Scientist: The target is 3-deoxy-D-manno-octulosonate 8-phosphate phosphatase from Thermoanaerobaculum, or possibly one domain of it. The site is mostly helical, with adjoining loops.

The target sequence is: MAGDPLLLARAQKIRALILDVDGVLTDGRLYYTRQGESVKVFFSRDGFALKLAQNAGIRVGILSGRGGAVLRRRLHDLGVDPDLVVEESRDKAGDFARLCQKLALDFPQVAYMGDDIPDLPVFSLAGLALAPADAPEEVRARAHVVVPAPGGRGAVREAVVFLLKAQGIWDEVLRSWERRV

The starting 93-residue minibinder is: SEIQRKKAENRRKYEELAEELQKLRTIVTKLEVKLMQTEEEAKKSGKNAEKLKRLIRLLRKIIAILQKKLKKVFKAIIRLFQRRDELDELERQ

Here is the predicted structure of the unmutated complex.
């Protein structure tokens, strides 16, 4: 993975990371009551990694077929720009293209992480397509990178670390935190 | 219907452009890797060999041409999404 020169070249161009939610930021479980989906379970290391990405100048966006107030609250706490959040998408490829326009970025500059069949049209456009380790085989086979962590338990952190390493800035991020008093 | 015919043509054009996008990205990425390797080889020889310098200049020219084409394909795909949205709206009316 890290030694593949084609993957490194793709990752070096990335200026934005767009993420699916269910099965990517979460483990894909849906927690229902009679009032609908009321809980999402996120992983703290994924959230911190997204803050690191944004501080390093990698824009973060969301492209989800679902949504809701719980998601919006989590994204607000992470400092994700609400203009880069698409909820209840029924056309992920089109919405991905519209997000690229909002970012003023070309497809090769935008990475996408997804875990299921509705994400495959986005894989066809994105500059770097990533999948969690526990994504179905047909999704993993079509990603450029399969990260070594499952959705909702480090997949997003691994994606961020991969991008920051490829861009040569990960070691300085670590050193800046080691210097905190 | 005419709208359905136009939507089918738009879908076909999108499929062609998406395939072209993938091919161009692969070619450009491979050339960029080759450029990087050639630049490293020129540094390791201790002197910048004129042959390696000429190859670097050629690779940069080819990459620039292909990157322009890639940007045109990207813009064409955006126009097809816009056209599809227009056709969807006309169909609802």
């Amino acid at each position: 993975m890290a030694g593949d020169p084609l993957l490194l070249a793709r990752a070096q161009k990335i200026r934005a990371l767009i993420l699916d939610v269910d099965g990517v930021l979460t483990d894909g479980r849906l927690y229902y009551t009679r009032q609908g989906e009321s809980v999402k379970v996120f992983f703290s290391r994924d959230g911190f990694a997204l803050k690191l990405a944004q501080n390093a100048g990698i824009r973060v966006g969301i492209l989800s077929g679902r949504g809701g107030a719980v998601l919006r609250r989590r994204l607000h706490d992470l400092g994700v720009d609400p203009d880069l959040v698409v909820e209840e998408s029924r056309d992920k490829a089109g919405d991905f293209a519209r997000l690229c326009q909002k970012l003023a970025l070309d497809f090769p500059q935008v990475a996408y992480m997804g875990d299921d069949i509705p994400d495959l049209p986005v894989f066809s456009l994105a500059g770097l397509a990533l999948a969690p380790a526990d994504a179905p085989e047909e999704v993993r086979a079509r990603a450029h990178v399969v990260v070594p962590a499952p959705g909702g338990r480090g997949a997003v952190r691994e994606a961020v670390v991969f991008l920051l390493k490829a861009q040569g800035i990960w070691d300085e991020v670590l050193r800046s935190w080691e210097r905190r008093v | 219907s005419e709208i359905q015919r136009k939507k089918a043509e738009n879908r076909r054009k999108y499929e062609e452009l998406a395939e072209e996008l993938q091919k161009l990205r692969t070619i450009v990425t491979k050339l960029e890797v080759k450029l990087m390797q050639t630049e490293e080889e020129a540094k390791k020889s201790g002197k910048n060999a004129e042959k390696l310098k000429r190859l670097i200049r050629l690779l940069r020219k080819i990459i620039a041409i292909l990157q322009k084409k890639l940007k045109k394909v990207f813009k064409a795909i955006i126009r097809l999404f816009q056209r599809r949205d227009e056709l969807d709206e006309l169909e609802r009316q």

Colleague: All structures and binding effects here are inferred by computation, not observed.

Scientist: Binder R84, on helix 2, forms a salt bridge with target D91 but sits near the like-charged R98. What happens to affinity with R84Q?

Colleague: Predicted affinity falls, and no reliable bound arrangement emerges. Attraction to D91 may outweigh repulsion from R98.

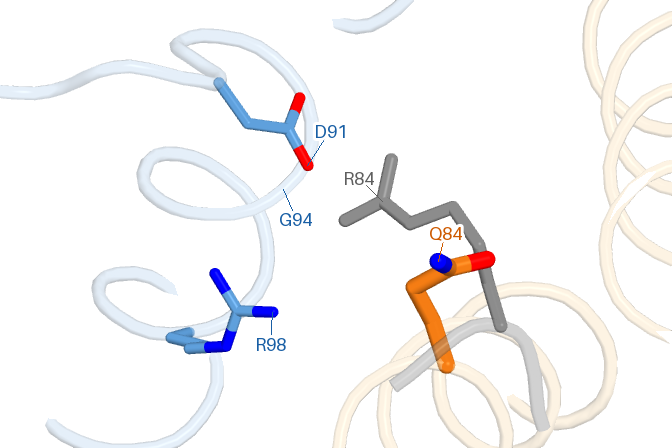
R84Q near target D91, G94 and R98, with the old side chain gray, the new one orange and target residues blue. The close-ups each come from a single predicted structure, whose polar contacts are dashed; the text counts only contacts that most of the models share.

Scientist: Binder L70, on helix 2, rests against target P108. True or false: L70F and the baseline, our best design so far, bind about equally?

Colleague: False; the variant is predicted to bind far worse. Its placement is uncertain, but the ring may be too bulky there.

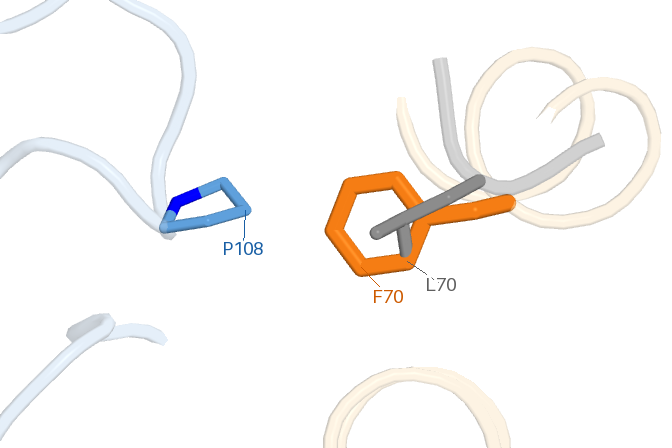
L70F beside target P108.

Scientist: Binder E32, on helix 1, forms a salt bridge with target K13. Does E32Q retain less affinity?

Colleague: Yes, much less is predicted, with no dependable pose. Glutamine removes the charge, though that may not be the whole explanation.

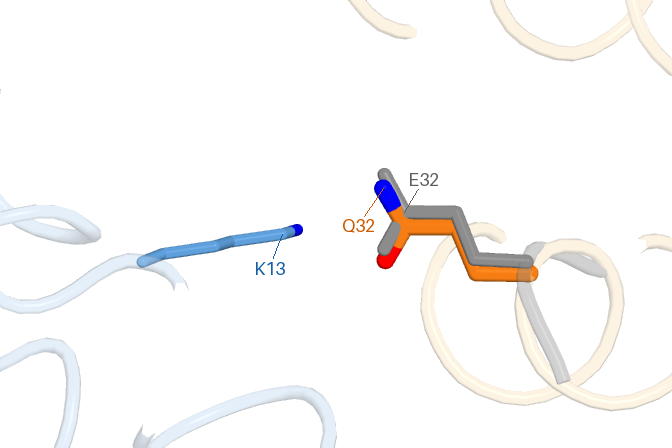
E32Q, overlaid on the earlier design's pose, beside target K13.

Scientist: Back at binder R84, the partner of target D91, would you expect R84M to help engagement?

Colleague: No, it should hinder it greatly, and the model cannot place the binder confidently. Methionine is long but, like glutamine, uncharged, again suggesting that the charge matters.

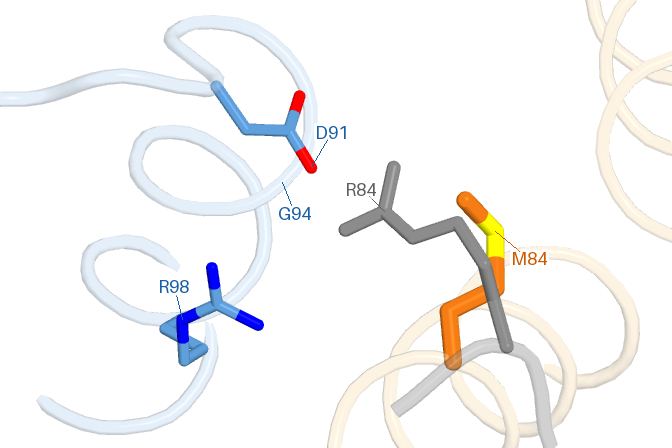
R84M near target D91, G94 and R98.

Scientist: Binder Y14, on helix 1, only grazes target A93, P121 and L125. What is the expected outcome of Y14L?

Colleague: Probably unchanged binding. Leucine makes no consistent contact, so the tyrosine seems to contribute little. The starting design remains the baseline.

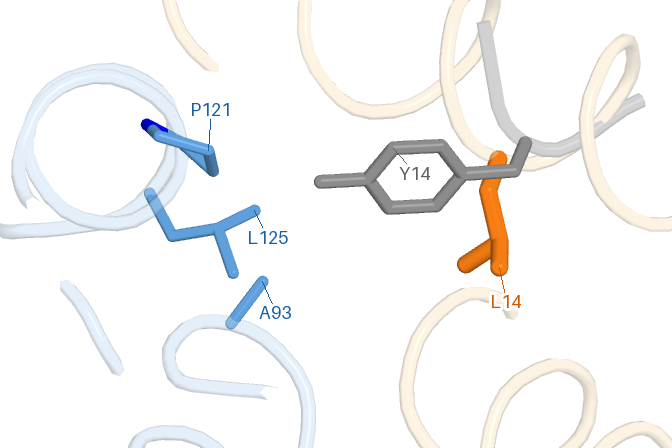
Y14L near target A93, P121 and L125.

Scientist: Binder T26, on helix 1, brushes target R10. What happens to affinity with T26D?

Colleague: Predicted affinity rises. Aspartate forms a salt bridge with R10, likely turning a marginal contact into a useful attraction. T26D joins the baseline.

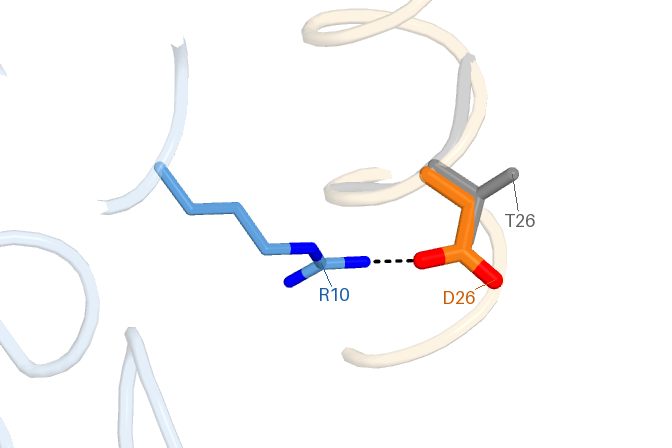
T26D beside target R10.

Scientist: Binder F81, on helix 2, lies across target A93, G94, A97 and L125. True or false: F81V binds about as well as the baseline?

Colleague: False; it is predicted to bind worse. Valine reaches only G94. Binder R84 gains packing against D91, while binder Y14 loses contact with L125. Small target residues leave room for a ring, which valine probably cannot fill.

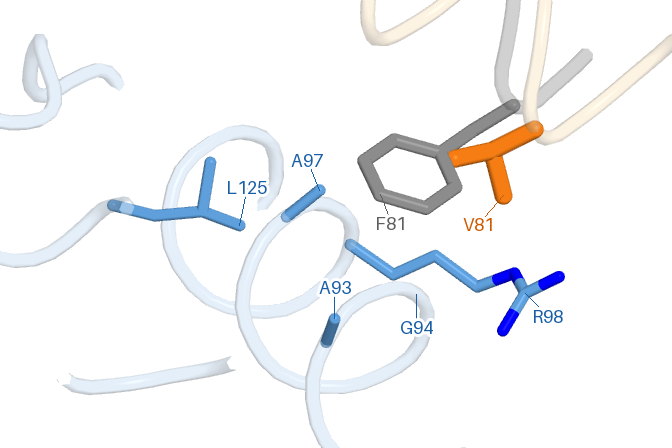
F81V near target A93, G94, A97, R98 and L125.

Scientist: Does F81H, putting a different ring on that patch, retain less affinity than the baseline?

Colleague: Yes, far less is predicted, and its position is unresolved. Histidine is smaller and more polar, probably a poor match for this nonpolar surface.

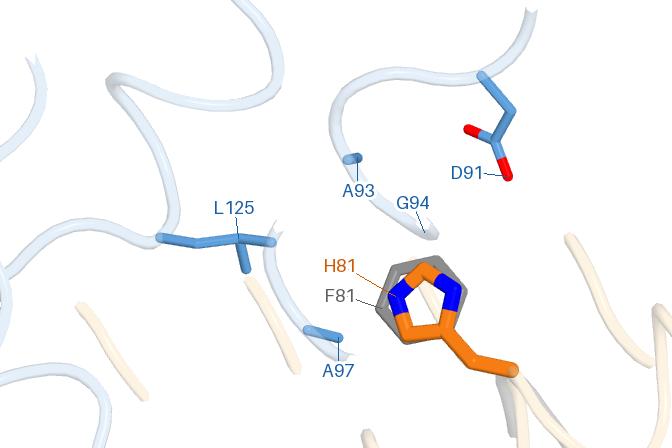
F81H near target D91, A93, G94, A97 and L125.

Scientist: Would you expect F81T, on the same patch, to help engagement?

Colleague: No, it should hinder it severely, with no trustworthy pose. Threonine is about valine's size but carries a hydroxyl, suggesting that polarity adds to the cost of lost bulk.

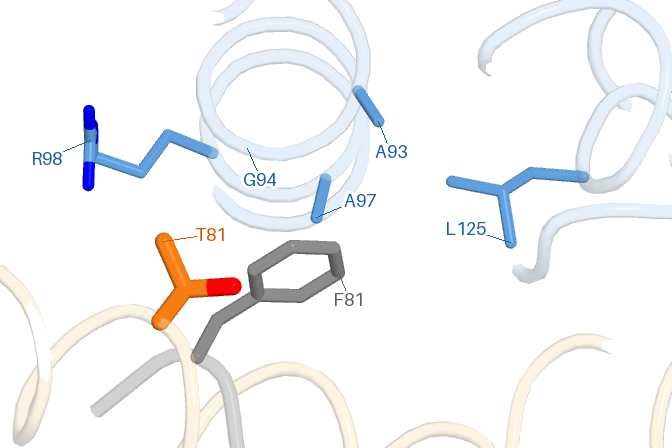
F81T near target A93, G94, A97, R98 and L125.

Scientist: Binder I78, on helix 2, nestles against target A97, Q101 and F107. What is the expected outcome of I78A?

Colleague: Probably greatly diminished binding. Alanine keeps no stable contact with the target, presumably leaving a gap where isoleucine fits.

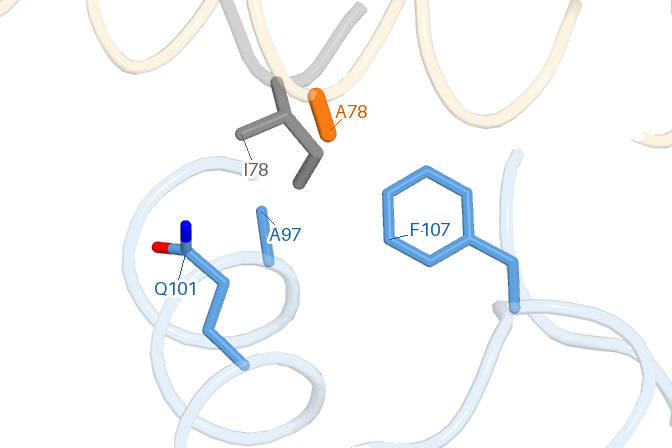
I78A near target A97, Q101 and F107.

Scientist: Binder E32 still pairs with target K13. What happens to affinity with E32A?

Colleague: Predicted affinity falls sharply, and no convincing pose emerges. Alanine gives up both charge and reach, and either might matter in this baseline.

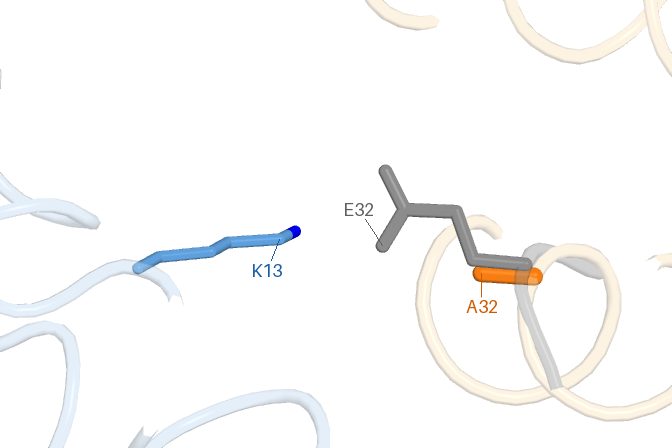
E32A, overlaid on the earlier design's pose, beside target K13.

Scientist: Binder R25, on helix 1, hydrogen-bonds to the backbone of target L125 and A126, close to the positive R10. True or false: R25Q and the baseline bind about equally?

Colleague: False; the variant is predicted to bind far better. Glutamine rests on target P108, and binder E32 gains packing against K13. Relieving repulsion from R10 plausibly outweighs losing the hydrogen bonds. The baseline now carries T26D+R25Q.

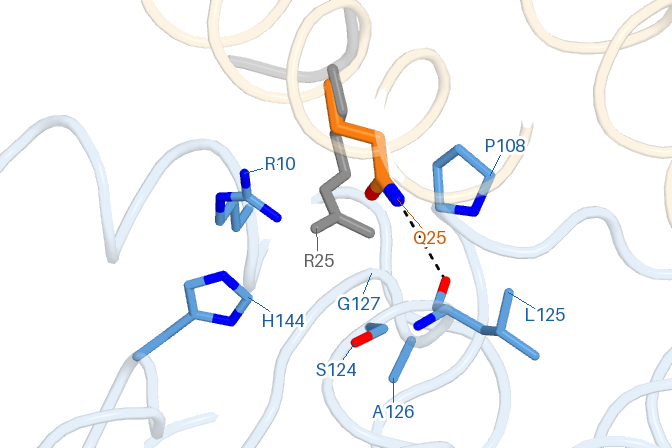
R25Q near target R10, P108, S124, L125, A126 and G127.

Scientist: Binder E32 now has both packing and a salt bridge with target K13. Does E32T retain less affinity?

Colleague: No, it is predicted to retain about the same. Threonine contacts target A9 instead, so the salt bridge looks dispensable here. The new packing may compensate, or R25Q may make the interface more tolerant; the glutamine and alanine steps predate it, so we cannot tell. E32 stays.

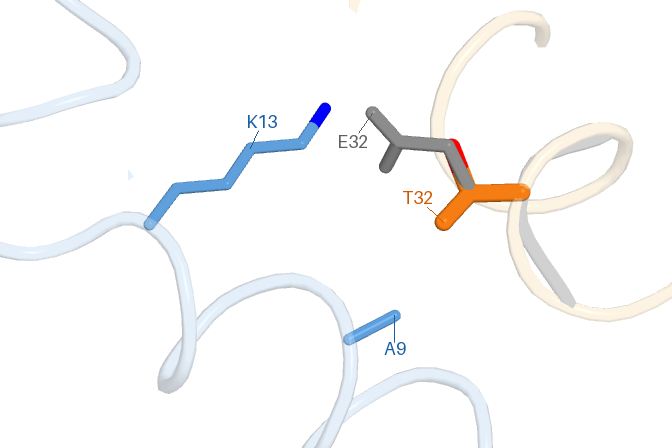
E32T near target A9 and K13.

Scientist: Binder A18, on helix 1, has only a glancing contact with target S124. Would you expect A18V to help engagement?

Colleague: Yes, it should help. Valine settles against S124, although binder Q22 loses its own packing there. The extra methyl groups probably fill spare space. A18V is carried forward.

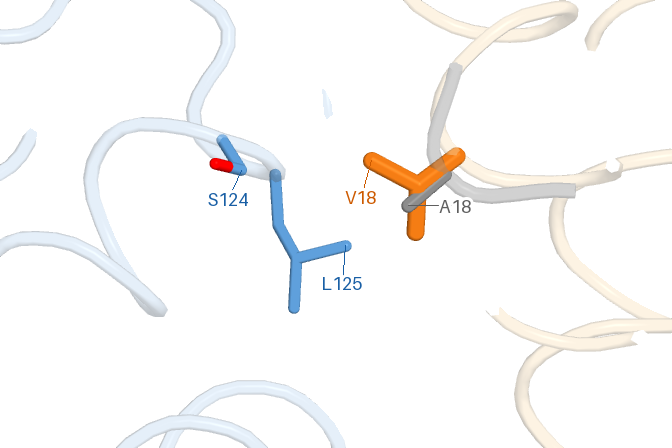
A18V near target S124 and L125.

Scientist: Binder T29, on helix 1, leans on target L6. What is the expected outcome of T29V?

Colleague: Probably unchanged binding. Valine keeps L6 and adds R10, to no evident benefit. Similar shape may matter more than the hydroxyl. T29 stays.

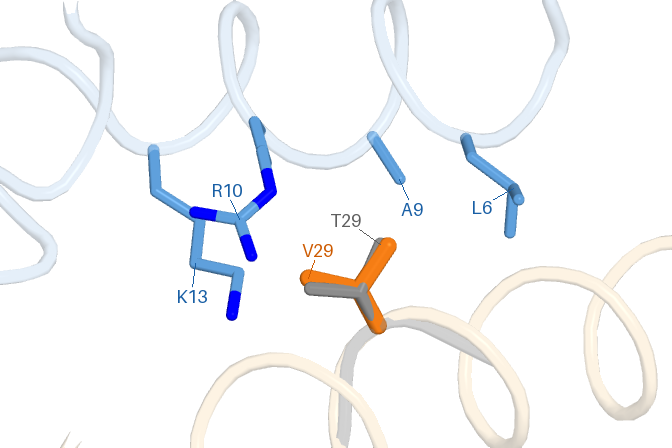
T29V near target L6, A9, R10 and K13.

Scientist: Binder L21, on helix 1, sits against target F107 and L125. What happens to affinity with L21F?

Colleague: Predicted affinity holds steady. The ring keeps F107 and trades L125 for P108. Binder V18 gains target L125 and binder Q25 gains R10, while binder F74 loses C100. These shifts may cancel, and L21 stays.

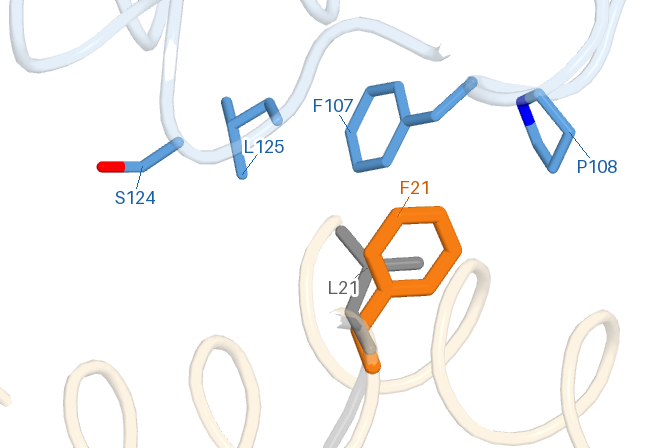
L21F near target F107, P108, S124 and L125.

Scientist: Which design is best overall?

Colleague: A18V+R25Q+T26D, with a confidently modelled interface and far better predicted binding than the start.

Its sequence is: SEIQRKKAENRRKYEELVEELQKLQDIVTKLEVKLMQTEEEAKKSGKNAEKLKRLIRLLRKIIAILQKKLKKVFKAIIRLFQRRDELDELERQ

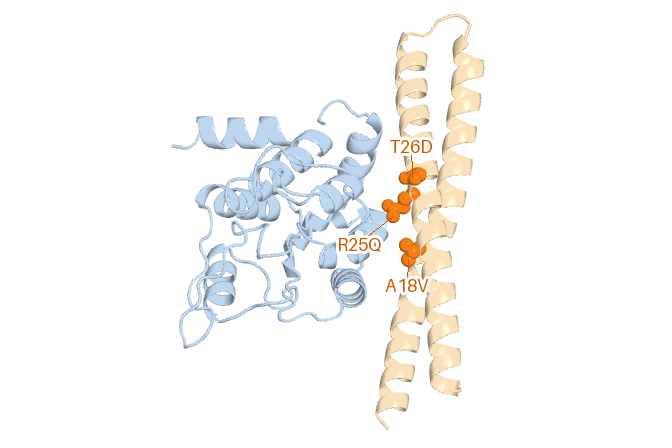
The whole final complex, with the target pale blue, the binder pale orange and side chains that differ from the start as orange spheres.

Scientist: What does this target want from a binder?

Colleague: The predictions favor substantial nonpolar side chains on helix 2: F81 over target A93, G94, A97 and L125, and I78 against A97 and Q101. Binder L21, F74 and I77 gather around target F107, though of these only position 21 is varied, and it accepts phenylalanine too. Valine at binder 18 suits target S124.

They also favor matched charges: near target R10, an acid at binder 26 and neutral glutamine at 25, and near target D91, arginine at 84. Binder K71 and D85 pair with target D106 and R98, but are untested. Binder 32 takes glutamate or, in the R25Q background, threonine, while 14 and 29 tolerate the replacements tried.

The predictions argue against arginine at binder 25, small or polar residues at 81, alanine at 78, phenylalanine at 70, neutral residues at 84 and, at least before R25Q, glutamine or alanine at 32.